# Antibody Fv variants against an actinomycete PqqD family chaperone

The target was a lasso peptide biosynthesis PqqD family chaperone from Actinomycetes, possibly a single domain of it.

Target sequence: MSVSLAAHVTVVDTDGDAMVLLDERTGKYRQLNPTGALVLRLLLRGATAEDAAAALAERYPQAGAGAGEDVARLLGALRQAGLLRH

Starting Fv, with heavy (HC) and light (LC) chains each numbered sequentially: VH: EVQLEESGGGLVTPGGSLRLSCAASGYTSSFHMMSWVRQTPEKRLEWVAFINQSGSKKSYPDTVKGRFTISRDDAKNTLYLQMSSLQSEDTAMYYCTRGEVDGPAYWGRGTTLTVSS VL: QAVVTQESALTTSPGETVTLTCRSSTGAVTKLHPANWVQEKPDHLFTGLIGATNTRSAGVPVRFSGSLIGGKAALTITGAQTEDEAIYFCALQYGTNLVFGGGTKLTVL

This is the structural model for those sequences.
């Protein structure tokens, strides 16, 4: 259940709240907006997907009932891009 | 408002055991990640235990791993720290902390542990 | 393990802007290791001010702000007040691990 970045992935310096992930194998990057960065930081710190969804809904009330799907979608996208440790 | 209250501190001889408790009260929309942090007599802050909301992830620094165990009882809104094999360097004021989205936002008033012969 | 370093003491005056810094021995502070700022007042009264590097906790005055400057985390107090005299700790989040700096004693004269 723990989420971690793949060994070949690093965080690149960014302005503001955004987070950039660099895949060192391919040289490609993925930028996370502030909500995505928040969710990933929580997951890397040991939050469950449910915990991260609750935090997202609290910080961004508009996400409400959809926060769980937003977290799942982010995780799916990161896994599909090979950015998370299997 | 969130209120955290630690209890269970006291005087223990080296090698002893003690359990700290932290009662949470006030209105909160959900139970979040919690930690124990201690302040040594030298006024240094040290994180000593972490537990996520579900209790499925617990972690500890090497200085206390194997000796300290964090747990939670959500029905009682209580966080615990079971400490064993206590040493003089464990002497500190112990705080429970609650972070929601970000670090330790809420702190209790602390409970004192003294390990002395 | 990372060593987190802060100024031991700073002095300012009411109305002045002061910036406290927080540096990691492992390199530049990034959003992967977000910074948290905690205020200690007498007697052992701890309050979280800033989390996730730049997010102000509820009820914290707007004069407190957090940022990254030159690879360090920074806490800026814009228009310091006498009640801001306190010890300020930063803590960097490494996964589930939280590493505290030694604290900065801020004197407001």

All structures and binding changes here were predicted by computer, and none was measured in the lab.

## 1. HC N52->A and LC L32->I

HC N52, in CDR-H2, hydrogen-bonded to the backbone of target G46, while LC L32, in CDR-L1, lay against target L5 and V11. Together the changes made predicted binding far weaker than that of the starting design, which remained the running best.

The mutant could not be placed reliably on the target. Alanine cannot make the side-chain hydrogen bond, and isoleucine branches closer to the backbone than leucine, so either might have been responsible.

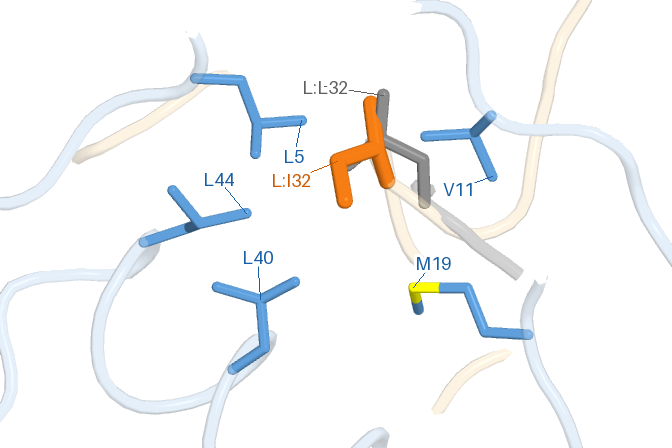
LC L32->I near target L5, V11 and L44, with the old side chain gray, the new one orange and target residues blue. These views use one predicted model apiece and draw its polar contacts as dashes; the discussion ignores those that don't recur across predictions.

## 2. HC F50->I and HC S54->E

In CDR-H2, F50 grazed target R45, and S54 grazed target T48 and D51. Predicted binding after these changes was far worse than that of the running best.

No dependable pose emerged. Glutamate may have been repelled by target D51, or losing the aromatic ring may have reshaped the binding surface.

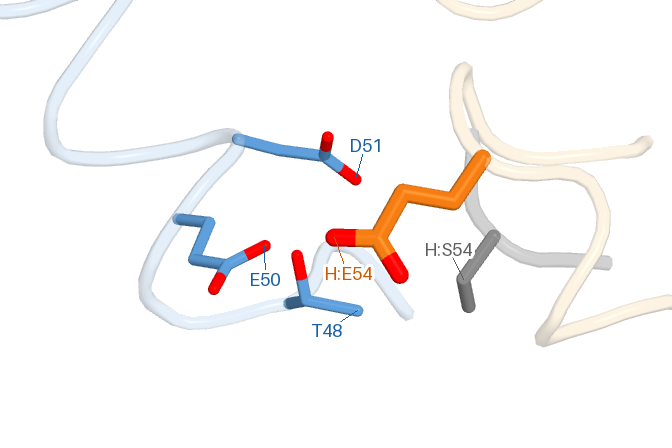
HC S54->E beside target T48, E50 and D51.

## 3. HC M33->F and HC V101->I

M33, in CDR-H1, rested against target R45 and A47, and V101, in CDR-H3, against target L38 and R59. With both changes, modelled binding rose sharply, and this mutant became the running best.

F33 kept methionine's partners, while I101 now met target A55. HC F31 also gained contact with target A47, and HC D102 formed a salt bridge with target R41. The larger hydrophobic side chains plausibly fitted this helical face more closely, though neither change was tested alone.

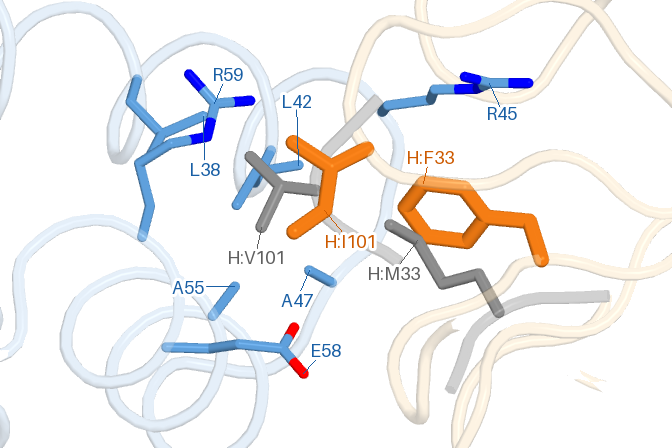
HC M33->F and V101->I among target L38, L42, R45, A47, A55 and R59.

## 4. HC Q53->N

Q53, in CDR-H2, leaned on target D51. The mutant's predicted grip on the target neither tightened nor loosened appreciably, so the change was not kept.

N53 held that contact and added a hydrogen bond to D51. Such a bond may gain little when it merely replaces bonds to water.

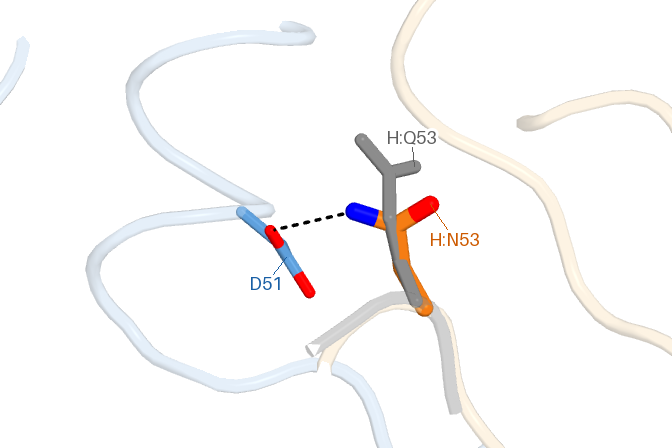
HC Q53->N next to target D51.

## 5. HC S54->T

S54 had only glancing contact with target T48 and D51. Threonine made predicted binding weaker, and the running best stood.

T54 brushed the same residues, so the contacts did not explain the decline. Its extra methyl group may have suited this loop poorly.

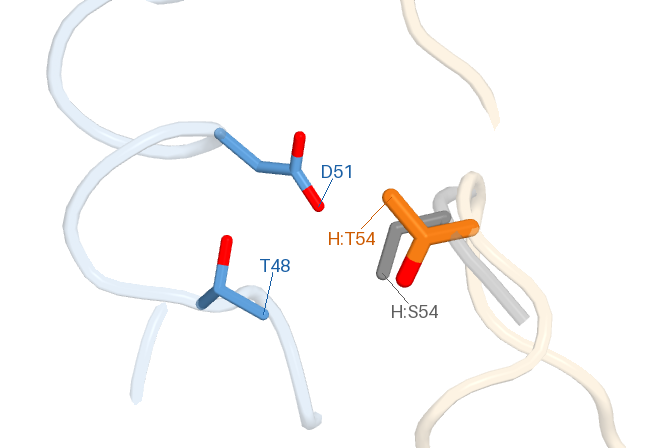
HC S54->T beside target T48 and D51.

## 6. HC F33->E and HC Q53->N

F33 lay against target R45 and A47, and Q53 against target D51. Modelled binding with this pair was worse than that of the running best.

E33 formed a salt bridge with R45, but N53 only skimmed D51. HC F31 lost target L42 and A47, and HC N52 switched its hydrogen bond from the target G46 backbone to D51. Since Q53->N alone had been neutral, F33->E was the likelier cause: a charge pair apparently could not replace the ring's packing.

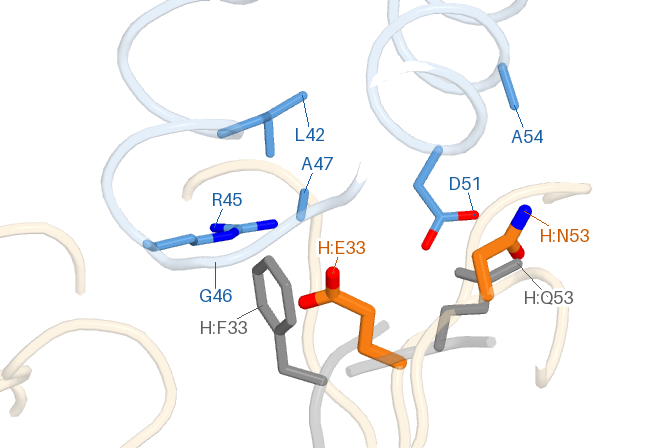
HC F33->E and Q53->N with target L42, R45, G46, A47 and D51.

## 7. HC S56->Y

S56, in CDR-H2, lightly brushed target T48. With tyrosine there, binding dropped steeply in the model, and the change was discarded.

Y56 found no lasting partner on the target. Losing so faint a contact hardly explained the drop, although the bulky ring might have disturbed the loop.

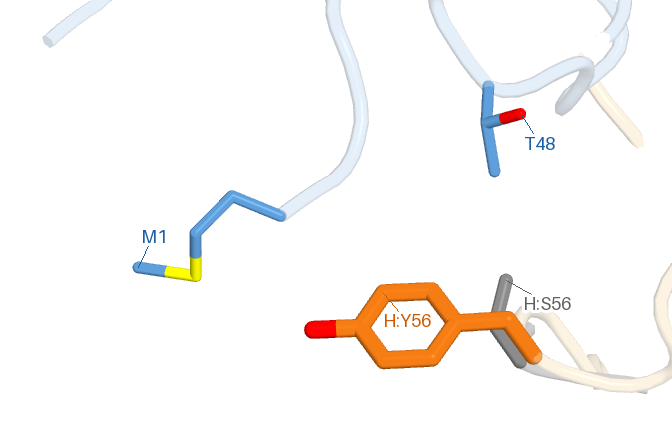
HC S56->Y near target M1 and T48.

## 8. HC S30->T and HC G99->L

S30, in CDR-H1, just reached target E58, while G99, in CDR-H3, made no persistent target contact. The mutant's predicted grip loosened greatly, and neither change was kept.

T30 still grazed E58 and L99 engaged nothing consistently, leaving the result unexplained by contacts. One possibility was that leucine brought hydrophobic bulk with no suitable partner.

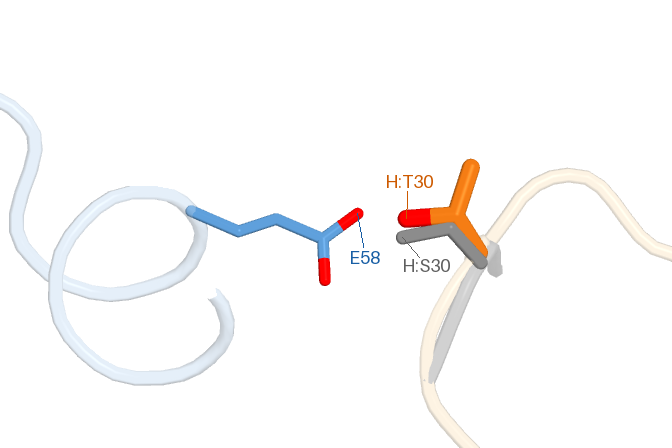
HC S30->T beside target E58.

## 9. HC F33->S

F33 covered target R45 and A47. Serine made predicted binding much weaker, leaving the running best unchanged.

The model settled on no trustworthy arrangement. Together with the glutamate mutant, this suggested that the position needed a large nonpolar surface against alanine and the aliphatic stem of arginine.

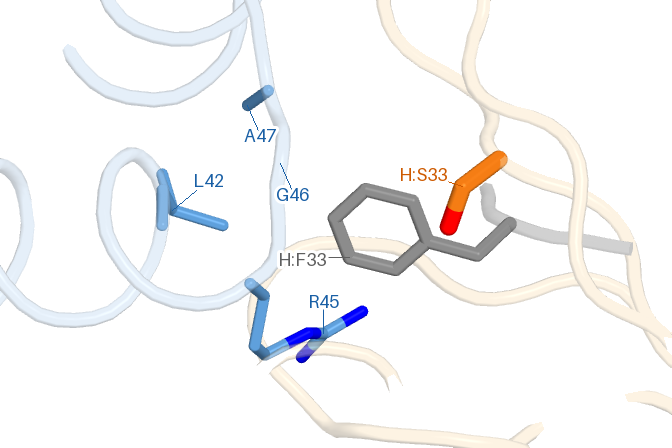
HC F33->S facing target L42, R45, G46 and A47.

## 10. HC N52->S and HC I101->V

N52 hydrogen-bonded to the target G46 backbone, and I101 sat against target A55. Predicted binding after both changes was far worse than that of the running best.

The mutant's placement was uncertain. Serine may have been too short to reach G46, and valine offered less packing surface. The starting design had docked with V101, which cast some suspicion on N52->S without isolating it.

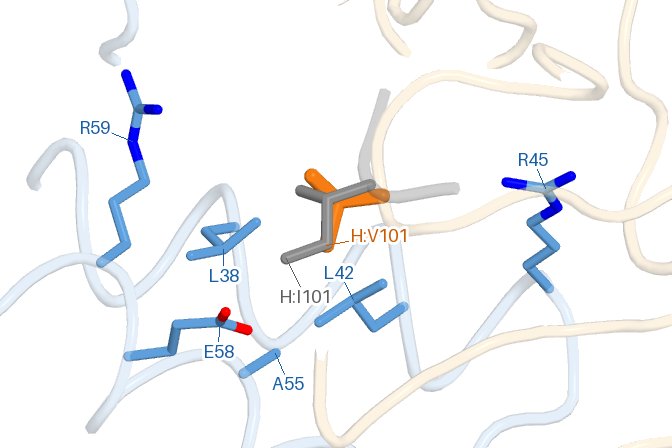
HC I101->V among target L38, L42, R45, A55 and R59.

## 11. HC Q53->N and LC L32->T

HC Q53 contacted target D51, and LC L32 nestled against target L5 and V11. Modelled binding rose with this pair, which was carried forward in the new running best.

N53 stayed against D51, while T32 hydrogen-bonded to the backbone of V11, in a target strand. LC K31 gained contact with V11, and the backbones of HC I101 and D102 bonded to target R45, although HC F31 and I101 lost target A55. Because Q53->N alone had been neutral, the gain probably came from threonine's hydroxyl meeting the strand, perhaps helped by N53.

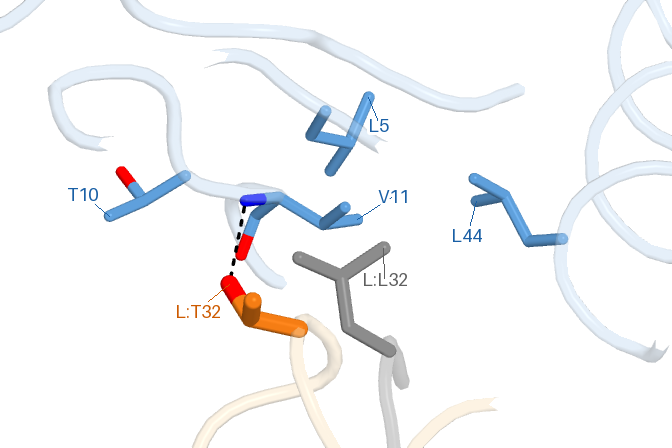
LC L32->T with target L5, T10, V11 and L44.

## 12. HC E100->Q and LC G95->V

HC E100, in CDR-H3, had no steady partner on the target, and LC G95, in CDR-L3, skimmed target L44 and R45. The mutant's computed grip loosened markedly, so both changes were dropped.

Q100 grazed target E58, and V95 kept glycine's faint contacts. HC N52 gained packing against target G46, but HC D102 lost its backbone bond to R45, and LC K31 lost target V11 and D13. Removing a negative charge near the target's arginines, or stiffening CDR-L3, could have shifted the fit.

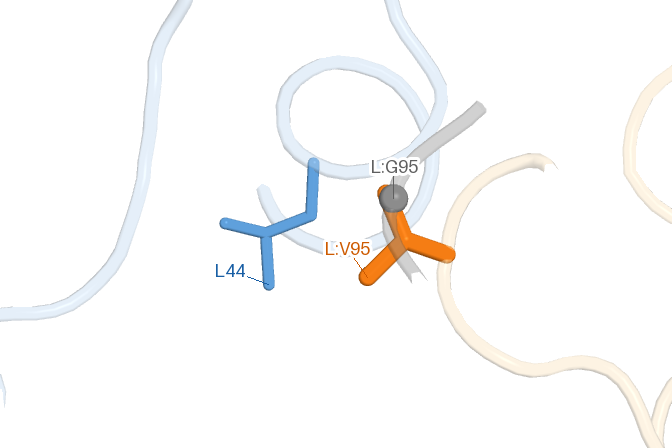
LC G95->V beside target L44.

## 13. HC S30->R

S30 made only marginal contact with target E58. Arginine left predicted binding essentially no different and was not adopted.

R30 brushed target A54 and E58 without forming a salt bridge, while the HC S54 backbone gained a hydrogen bond to target D51. The long side chain probably remained mostly in solvent.

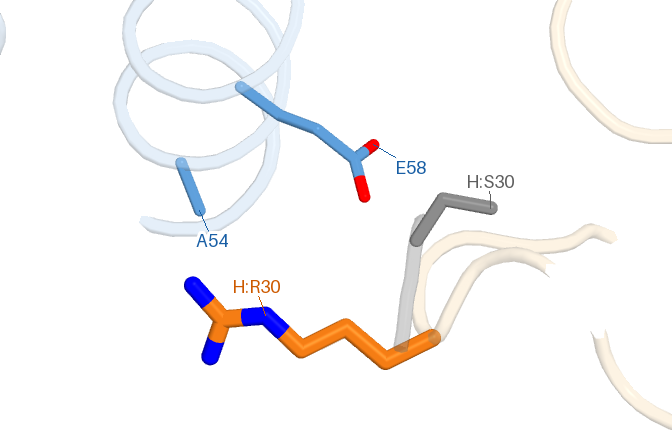
HC S30->R near target A54 and E58.

## 14. HC G99->D

G99 had no sustained contact with the target. Predicted binding with aspartate was better than that of the running best, and this mutant took its place.

D99 formed a salt bridge with target R45. HC S30 gained a hydrogen bond to target E58, HC F31 regained target A55, and the HC S54 backbone bonded to target D51. HC I101 lost target L38, and the backbone bonds from HC I101 and D102 to R45 disappeared. The charge pair seemingly outweighed these losses and, unlike F33->E, cost no aromatic ring.

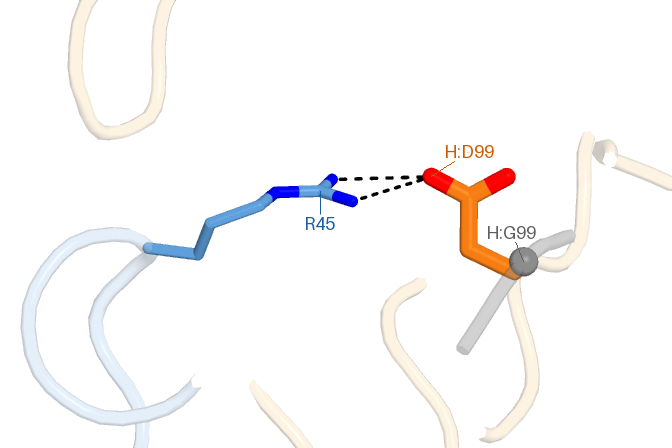
HC G99->D facing target R45.

## 15. HC S29->I and HC I101->V

S29, in CDR-H1, hydrogen-bonded to target E58, and I101 rested on target A55. With these changes, modelled binding fell sharply, and the running best was retained.

No convincing pose was found. Isoleucine lacks the hydroxyl that had engaged E58, and valine may have packed less fully, but their effects could not be separated.

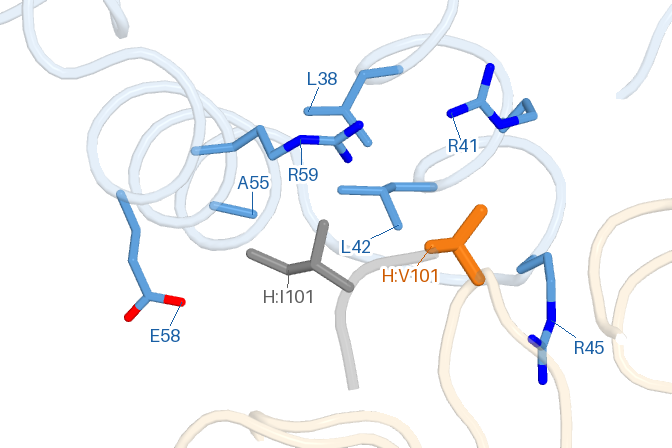
HC I101->V, laid onto the earlier design's pose, with target L38, R41, L42, R45, A55 and R59.

## The final design and what the target favored

Mutant 14 was the best overall, carrying HC M33->F, Q53->N, G99->D and V101->I, plus LC L32->T. Its interface was confidently modelled, and its predicted binding was far stronger than at the start.

Final sequence: VH: EVQLEESGGGLVTPGGSLRLSCAASGYTSSFHFMSWVRQTPEKRLEWVAFINNSGSKKSYPDTVKGRFTISRDDAKNTLYLQMSSLQSEDTAMYYCTRDEIDGPAYWGRGTTLTVSS VL: QAVVTQESALTTSPGETVTLTCRSSTGAVTKTHPANWVQEKPDHLFTGLIGATNTRSAGVPVRFSGSLIGGKAALTITGAQTEDEAIYFCALQYGTNLVFGGGTKLTVL

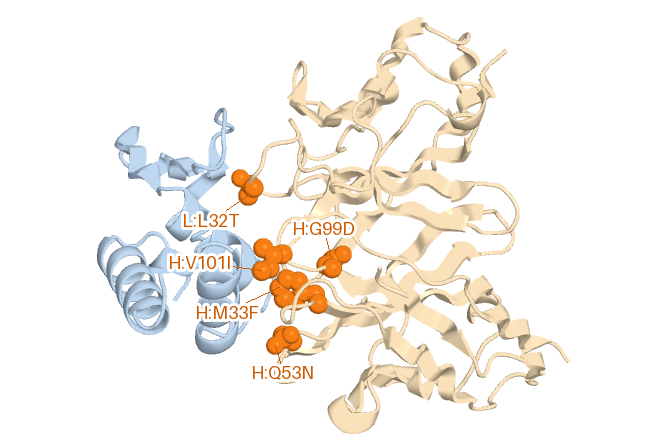
The whole final complex, with the target pale blue, the binder pale orange and side chains that differ from the start as orange spheres.

The predictions favored a hydrophobic core, with aromatic HC F31 and F33 covering target L42, R45, A47 and A55, and HC I101 also meeting A55. Beside it they favored acidic side chains, with HC D99 paired to target R45 and HC D102 to target R41 and R59.

Around the rim, the predictions favored small polar side chains: HC N52 at the target G46 backbone, HC N53 and S54 at target D51, HC S29 and S30 at target E58, and LC T32 at the target V11 backbone. LC K31 added a salt bridge with target D13.

They disfavored serine or glutamate at HC 33, threonine at HC 54 and tyrosine at HC 56. Mutants that replaced HC N52 or S29, or returned HC I101 to valine, also fared badly, but each carried a second change, so those warnings were less certain.